# Substitutions in a minibinder against a phosphoribosyltransferase domain

The starting design is an 80-residue minibinder that lays two helices against a mostly helical face of a phosphoribosyltransferase domain-containing protein from Chloroflexota. All structures and binding effects here are computed, and none has been tested experimentally.

Target: MPHIEKRPEHEAGWSLSYHGNSHTGRLVRASKYEDAGPFALSLVNRTVQLIRTRYPLATIDGIVSVPPTKSGLLVESFARQIAALLDVEYLTVLEKVRITQEQKYLTNWRQKVDNVKEAFCISSPQVVAGRTLLLIDDIYDSGYMLREVGHTLLQAGAKLVYPLTITRTAHSDDQ

Starting binder: QLTRRERRRAFLKEAMKLAKEMYRAARENLDEMRREIRRHGGDGGDEEGLEYVNELEREARRDFEELYEELAEKLAKAAQ

Backbone model:
Amino acid sequence: MPHIEKRPEHEAGWSLSYHGNSHTGRLVRASKYEDAGPFALSLVNRTVQLIRTRYPLATIDGIVSVPPTKSGLLVESFARQIAALLDVEYLTVLEKVRITQEQKYLTNWRQKVDNVKEAFCISSPQVVAGRTLLLIDDIYDSGYMLREVGHTLLQAGAKLVYPLTITRTAHSDDQ
Amino acid sequence: QLTRRERRRAFLKEAMKLAKEMYRAARENLDEMRREIRRHGGDGGDEEGLEYVNELEREARRDFEELYEELAEKLAKAAQ
């Protein structure tokens, strides 16, 4: 499983698979449905198992998801299923306050940083204060999205932020 | 005015409803994949592709039944 490197804004984490290089990844991309397509249910079970084996589940007391950039995979439905199975509270507090482009379509780091800078806010900081959070998103590209969202959560008072994404890009997948 | 028990039950009921919606959406995607395979095929390659989609459908059904049953068990326990 692809590893997500620890940053000042978030802890280490994992992605379930590489984007575009698996049978599952190709079929999800070919799907007309953007909320995980025909494999959403399998991905929920695999993600729950990943969290139980690789994450400090006993310390995680809240799940949040990144709001979508546009019509795409509905990560919230995915995250709510995981929260229900793990008996962890899903928090509806992370909001997008600016239109952004998908990170994978931007070509340089300045564009990627500028795209997400200050794009998010926390509607109820008291809900996240002191919590250890699992942050779920659909794809890990260059990490600037997770760093900006992680920063936003920490500024609102979150204790720790553990990231998880469904897929991540590999260097060869950028071509 | 909902109690903690009532809120937990409502959350689980909503999760079960959502699981059904996700399964329906998965079925619709698989049907579209079959239509695309048939539209671009017309030779022996169609059967391998359709069999693969049928295999994916069996997997999705199994995963749905397991998820739905686990949520139903949690809901039943929340009533105690």
């Amino acid at each position: 499983m692809p590893h997500i490197e620890k940053r000042p804004e978030h802890e280490a984490g994992w992605s379930l698979s590489y984007h575009g290089n698996s049978h599952t990844g190709r079929l999800v991309r070919a799907s007309k449905y953007e909320d995980a397509g025909p494999f959403a249910l399998s991905l929920v079970n695999r993600t729950v198992q990943l969290i139980r084996t690789r994450y400090p589940l006993a310390t995680i007391d809240g799940i949040v998801s990144v709001p979508p950039t546009k019509s795409g995979l509905l990560v919230e439905s995915f995250a709510r299923q995981i929260a229900a199975l793990l008996d962890v509270e899903y928090l509806t507090v992370l909001e997008k306050v600016r239109i952004t482009q998908e990170q994978k379509y931007l070509t340089n780091w300045r564009q990627k940083v500028d795209n997400v800078k200050e794009a998010f806010c926390i509607s109820s900081p008291q809900v996240v204060a002191g919590r250890t959070l699992l942050l779920i998103d659909d794809i890990y590209d260059s990490g600037y999205m997770l760093r900006e969202v992680g920063h936003t959560l920490l500024q609102a008072g979150a204790k720790l932020v553990y990231p998880l994404t469904i897929t991540r890009t590999a260097h060869s997948d950028d071509q | 005015q909902l109690t903690r028990r009532e809120r937990r039950r409502a959350f689980l009921k909503e999760a079960m409803k959502l699981a059904k919606e996700m399964y329906r959406a998965a079925r619709e995607n698989l049907d579209e994949m079959r239509r695309e395979i048939r539209r671009h095929g017309g030779d022996g390659g169609d059967e391998e592709g359709l069999e693969y989609v049928n295999e994916l459908e069996r997997e999705a059904r199994r995963d749905f039944e397991e998820l739905y049953e686990e949520l139903a068990e949690k809901l039943a326990k929340a009533a105690q």

The binder's first helix runs past target D87, Q81 and P38, while its second covers target L27, F39 and L85. Both touch target L41.

## E66→Q

Problem: Binder E66, in the second helix, grazes target N45. What does removing its charge do?

Solution: The mutant ranks about the same and is not kept. Glutamine also just brushes target N45, so the charge seems unimportant.

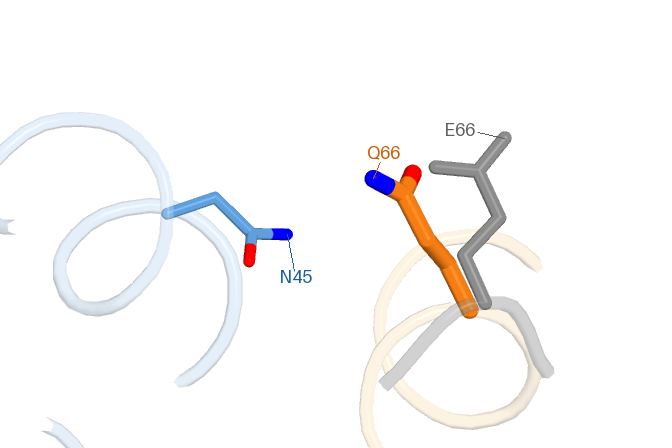
E66→Q beside target N45, with the old side chain gray, the new one orange and target residues blue. The close-ups each come from a single predicted structure, whose polar contacts are dashed; the text follows the consensus of the predictions, so the two can differ.

## F11→I/L67→Y

Problem: Binder F11 rests on target A83 and A84, and binder L67 on target L85. What if the aromatic ring changes helices?

Solution: The mutant ranks worse, with no reliable placement on the target. Lost coverage or a crowded tyrosine could be responsible.

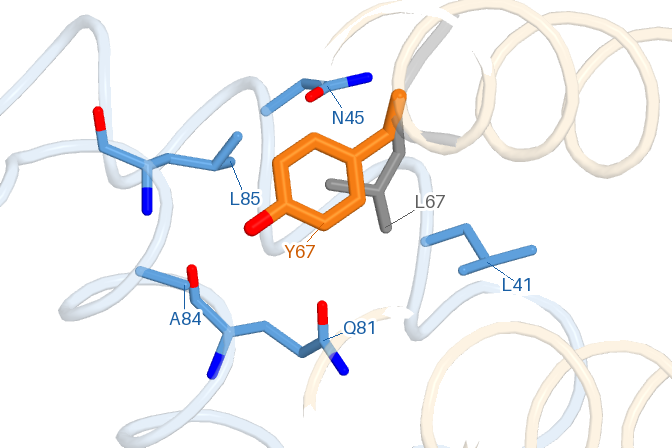
L67→Y, overlaid on the earlier pose, with target L41, N45 and L85.

## M22→D/D63→N

Problem: Binder M22 contacts target A40, L41 and Q81; binder D63 contacts target L41 and S42. How does relocating the negative charge fare?

Solution: It ranks lower, and the pose becomes uncertain. Burying aspartate in methionine's place may be costly, though neither substitution is tested alone.

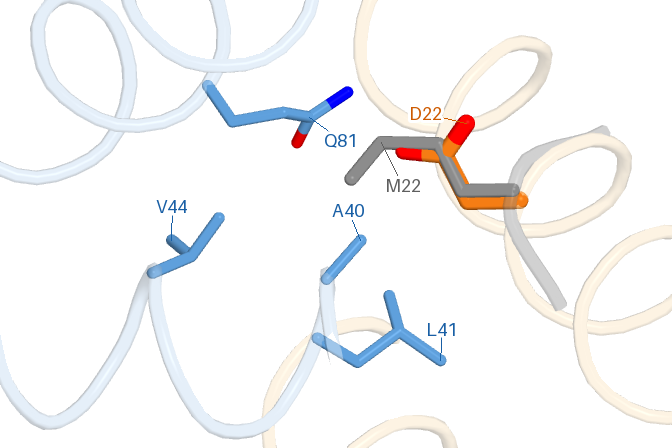
M22→D, overlaid on the earlier pose, with target A40, L41 and Q81.

## E28→D

Problem: Binder E28, in the first helix, has no lasting target contact. Does shortening it matter?

Solution: The ranking holds level. Aspartate stays out of contact too, and the starting design remains the best design so far.

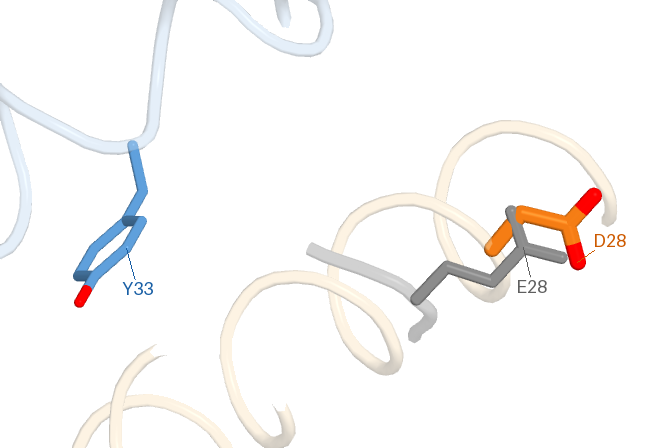
E28→D with target Y33.

## R8→D/A19→T

Problem: Binder R8 forms a salt bridge with target D87, while binder A19 skims target L41 and Q81. What follows from reversing the charge and adding a hydroxyl?

Solution: The mutant ranks similarly and is set aside. The bridge disappears and binder T19 hydrogen-bonds to target Q81. These effects may cancel, or both may be small.

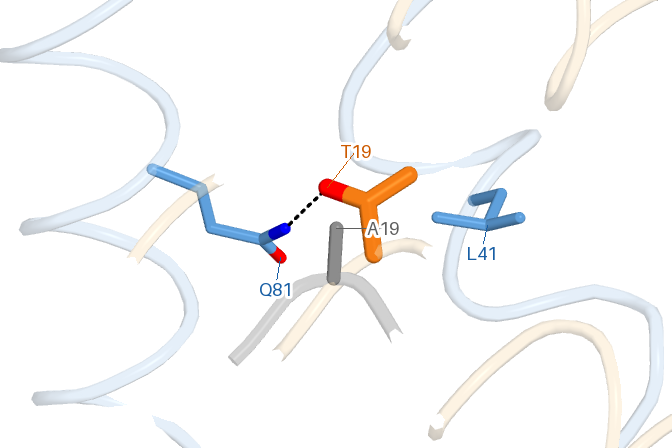
A19→T with target L41 and Q81.

## R8→A/M33→F

Problem: Binder R8 pairs with target D87, and binder M33 lightly touches target L27 and P38. How do alanine and phenylalanine compare?

Solution: They rank worse, without a dependable pose. Since the preceding mutant tolerates losing the arginine, suspicion leans toward the rigid ring.

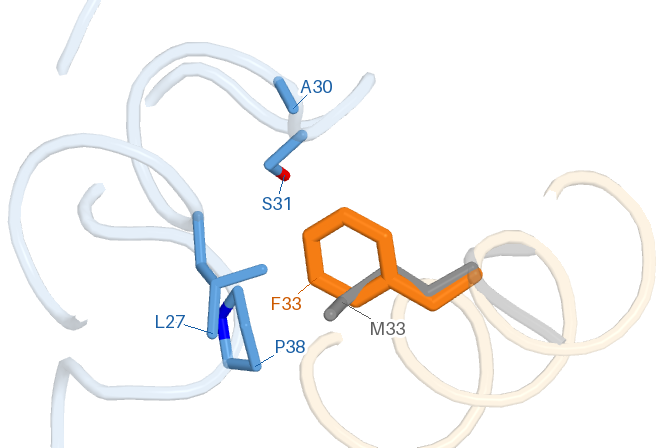
M33→F, overlaid on the earlier pose, with target L27 and P38.

## R8→H/Y52→Q

Problem: Binder R8 bridges to target D87; binder Y52 lies against target H23 and L27. What happens when both shrink?

Solution: The ranking is essentially unchanged, and neither substitution is retained. Neither new residue holds a target contact, suggesting that both ends of this interface contribute little here.

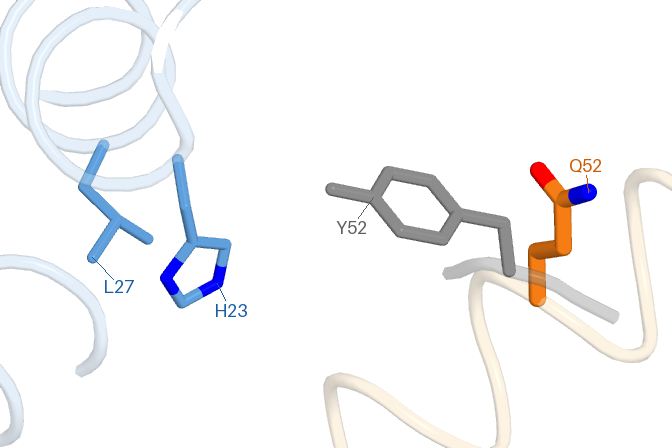
Y52→Q with target H23 and L27.

## F64→L/L71→V

Problem: In the second helix, binder F64 meets target L41 and binder L71 meets target L85. How do smaller hydrophobic residues fare?

Solution: This pair ranks lower and yields no trustworthy pose. Valine's shorter reach and poorer helix propensity are possible causes.

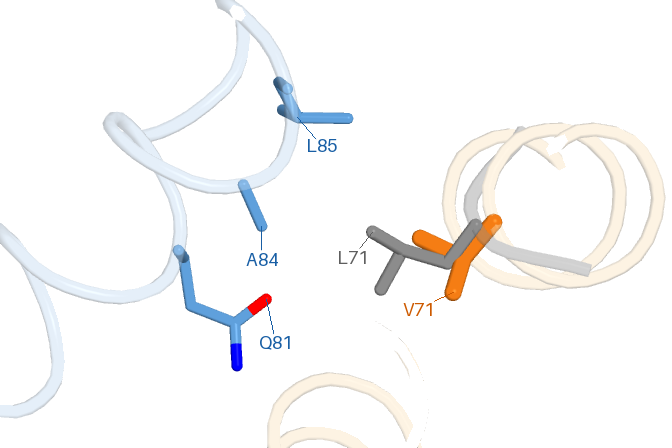
L71→V, overlaid on the earlier pose, with target A84 and L85.

## L18→I/K74→D

Problem: Binder L18 touches target R80. Binder K74 leans on target L85, hydrogen-bonds to its backbone and pairs with target D87. What do added branching near the backbone and a charge reversal bring?

Solution: A worse ranking results, with the binder's position unresolved. Repulsion between binder D74 and target D87 is plausible, but the isoleucine may contribute.

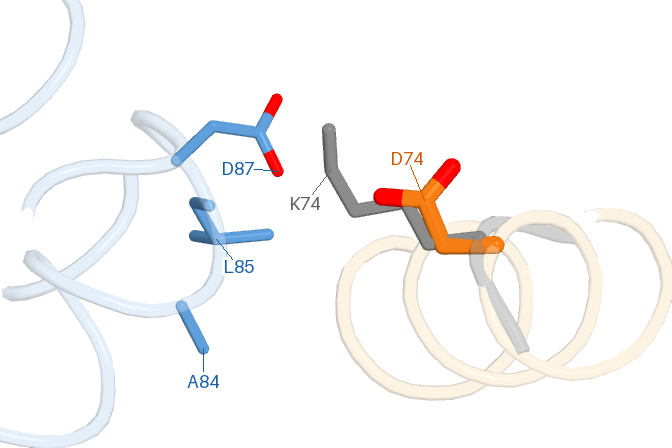
K74→D, overlaid on the earlier pose, with target L85 and D87.

## L67→I

Problem: Binder L67 sits against target L85. What does its isomer do?

Solution: It ranks far better and becomes the best design so far. Binder I67 keeps target L85 and adds target L41, V44 and N45. Nearby, binder D63 gains a hydrogen bond to target N45. Isoleucine's branching apparently suits this largely hydrophobic patch better than leucine's.

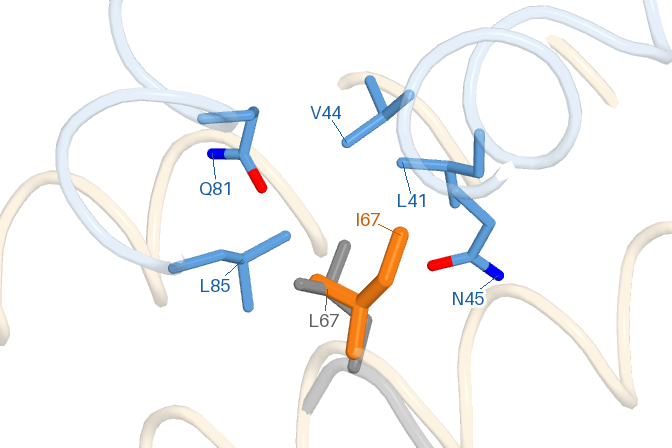
L67→I with target L41, V44, N45 and L85.

## R8→A/E70→L

Problem: In the I67 design, binder R8 pairs with target D87, while binder E70 pairs with target R52 and touches target L85. What if both charges go?

Solution: The mutant ranks lower. Binder L70 still reaches target L85, but both salt bridges vanish. Earlier tolerance at binder position 8 points tentatively to position 70, although both mutants carrying alanine at 8 rank worse.

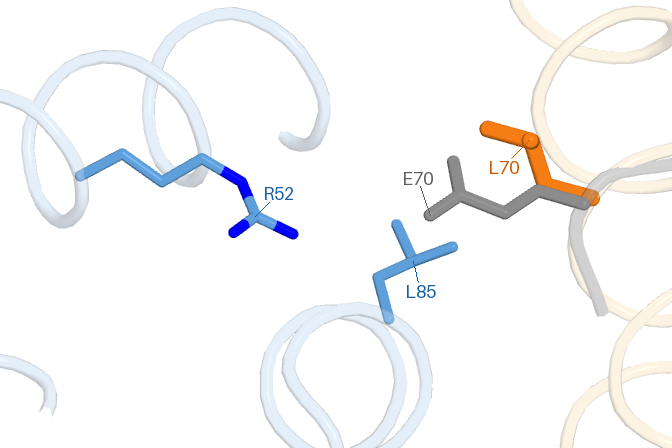
E70→L with target R52 and L85.

## I67→V/E70→F

Problem: Binder I67 spans target L41, V44, N45 and L85; binder E70 contacts target R52 and L85. How does trimming one and enlarging the other work out?

Solution: The result ranks far worse. Binder V67 loses target V44 and N45, and binder F70 retains only target L85. An underfilled patch and the missing salt bridge may both count.

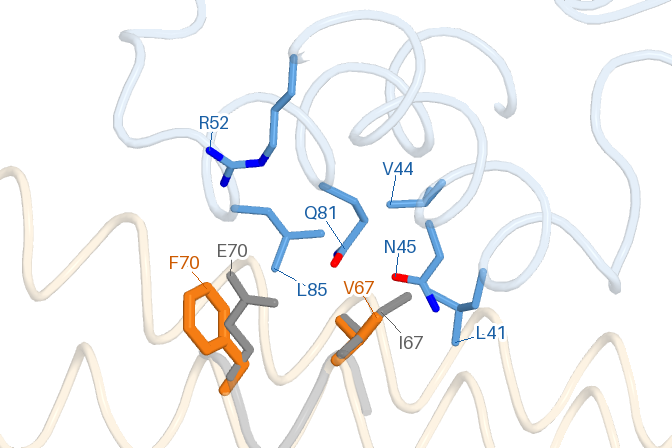
I67→V/E70→F with target V44, N45, R52 and L85.

## A19→I/D63→S

Problem: Binder A19 scarcely reaches target L41 and Q81. Binder D63 touches target L41 and S42 and hydrogen-bonds to target N45. What comes of enlarging the first and shrinking the second?

Solution: The mutant ranks higher, and both substitutions carry forward. Binder I19 settles against target L41 and Q81. Binder S63 keeps its predecessor's packing, while binder E66 takes over bonding to target N45. Fuller packing or less charge beside the target's leucine could explain the gain.

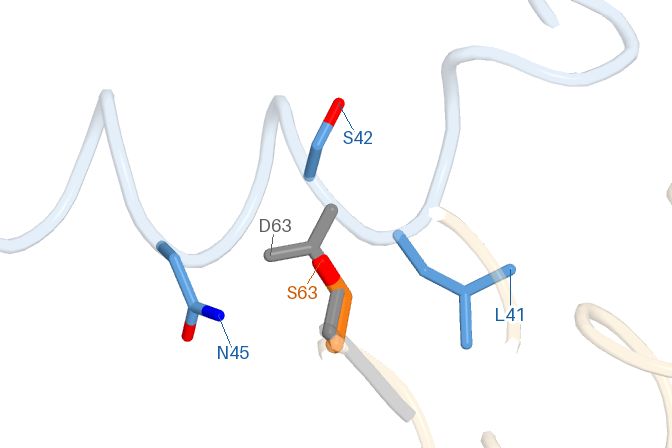
D63→S with target L41, S42 and N45.

## F64→R

Problem: Binder F64 rests against target L41. What does a flexible, charged replacement do?

Solution: It ranks about equally and is not adopted. Arginine only grazes target L41, so the ring appears dispensable in this design.

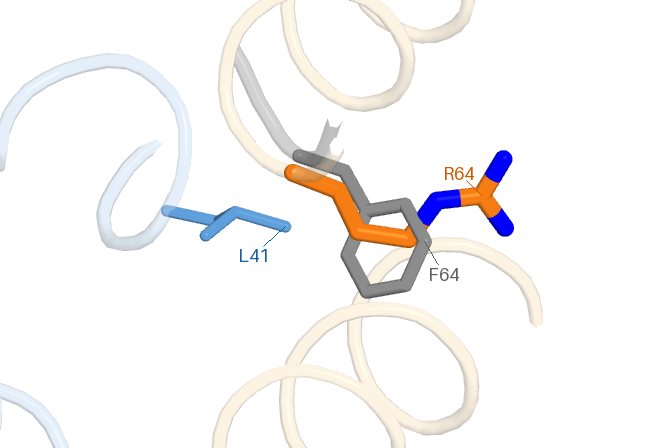
F64→R with target L41.

## M22→T/E66→I

Problem: Binder M22 now touches target Q81, and binder E66 hydrogen-bonds to target N45. How do two β-branched residues compare?

Solution: They rank worse. Binder T22 contacts target L41 and hydrogen-bonds to target Q81, but binder A15 loses its backbone bond to that glutamine. Binder I66 cannot keep the bond to target N45. These losses may outweigh the gains.

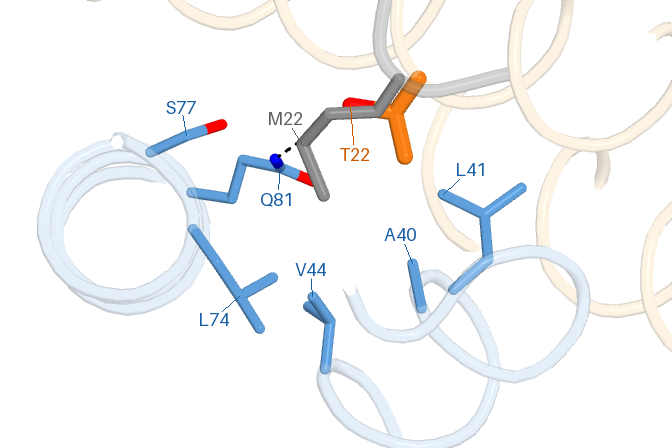
M22→T with target L41, S77 and Q81.

## N29→T/A60→Q

Problem: Binder N29 touches target Y33, while binder A60 hardly reaches target P38 and L41. What do threonine and glutamine change?

Solution: The pair ranks better, giving a new best design so far. Binder T29 adds target P38. Binder Q60 fits against target P38, F39 and L41, hydrogen-bonding to the backbone of target L41 and S42 and to the serine's side chain. The long amide probably fills a gap, though threonine may share the credit.

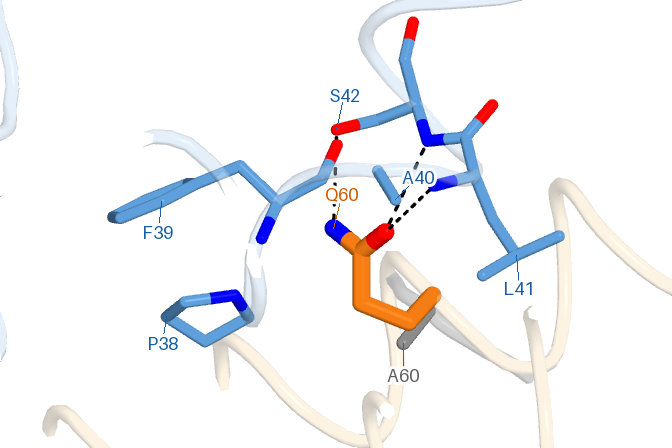
A60→Q with target P38, F39, L41 and S42.

## Q60→D/S63→D

Problem: Binder Q60 packs and hydrogen-bonds along target P38 to S42, and binder S63 touches target L41 and S42. What happens with aspartate at both?

Solution: The mutant ranks far lower. Binder D60 trades glutamine's network for a salt bridge to target R29, while binder D63 hydrogen-bonds to target N45 and the backbone of target S42. Earlier designs tolerate aspartate at 63, so the lost network or the neighboring negative charges are likelier causes.

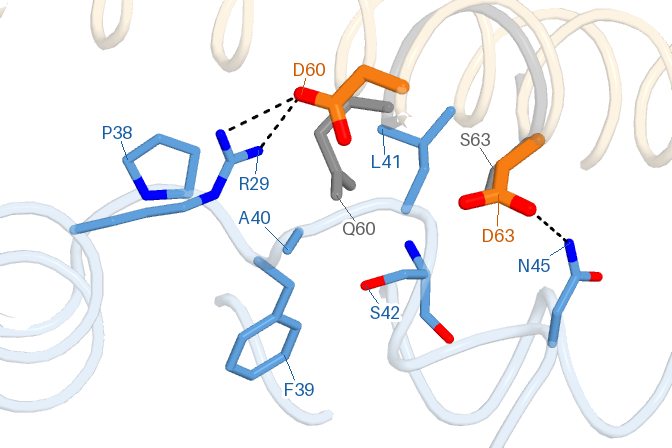
Q60→D/S63→D with target R29, L41, S42 and N45.

## What the target wants

The best design overall carries A19→I/N29→T/A60→Q/D63→S/L67→I. It ranks far better than the start, with a confidently predicted interface.

Final binder: QLTRRERRRAFLKEAMKLIKEMYRAARETLDEMRREIRRHGGDGGDEEGLEYVNELEREQRRSFEEIYEELAEKLAKAAQ

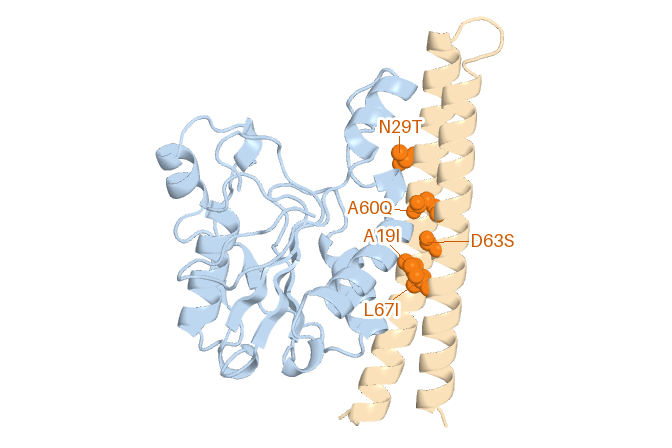
The final complex, with the target pale blue, the binder pale orange and substituted side chains as orange spheres.

The predictions favor close packing around target L41. The clearest preference is isoleucine at binder 67, reaching across to target V44, N45 and L85. Paired substitutions also support isoleucine at binder 19, a small neutral residue at 63, threonine at 29 against target Y33 and P38, and a long amide at 60 that bonds with target L41 and S42.

More tentatively, they favor keeping binder M22 beside target Q81, binder E70 and L71 beside target L85, and positive K74 facing target D87. Binder positions 8, 28, 52 and 64 accept some substitutions without a change in rank. The features to avoid, each seen only in lower-ranking pairs, are aspartate at binder 22, 60 or 74, valine at 67 or 71, and aromatic rings at 33, 67 or 70.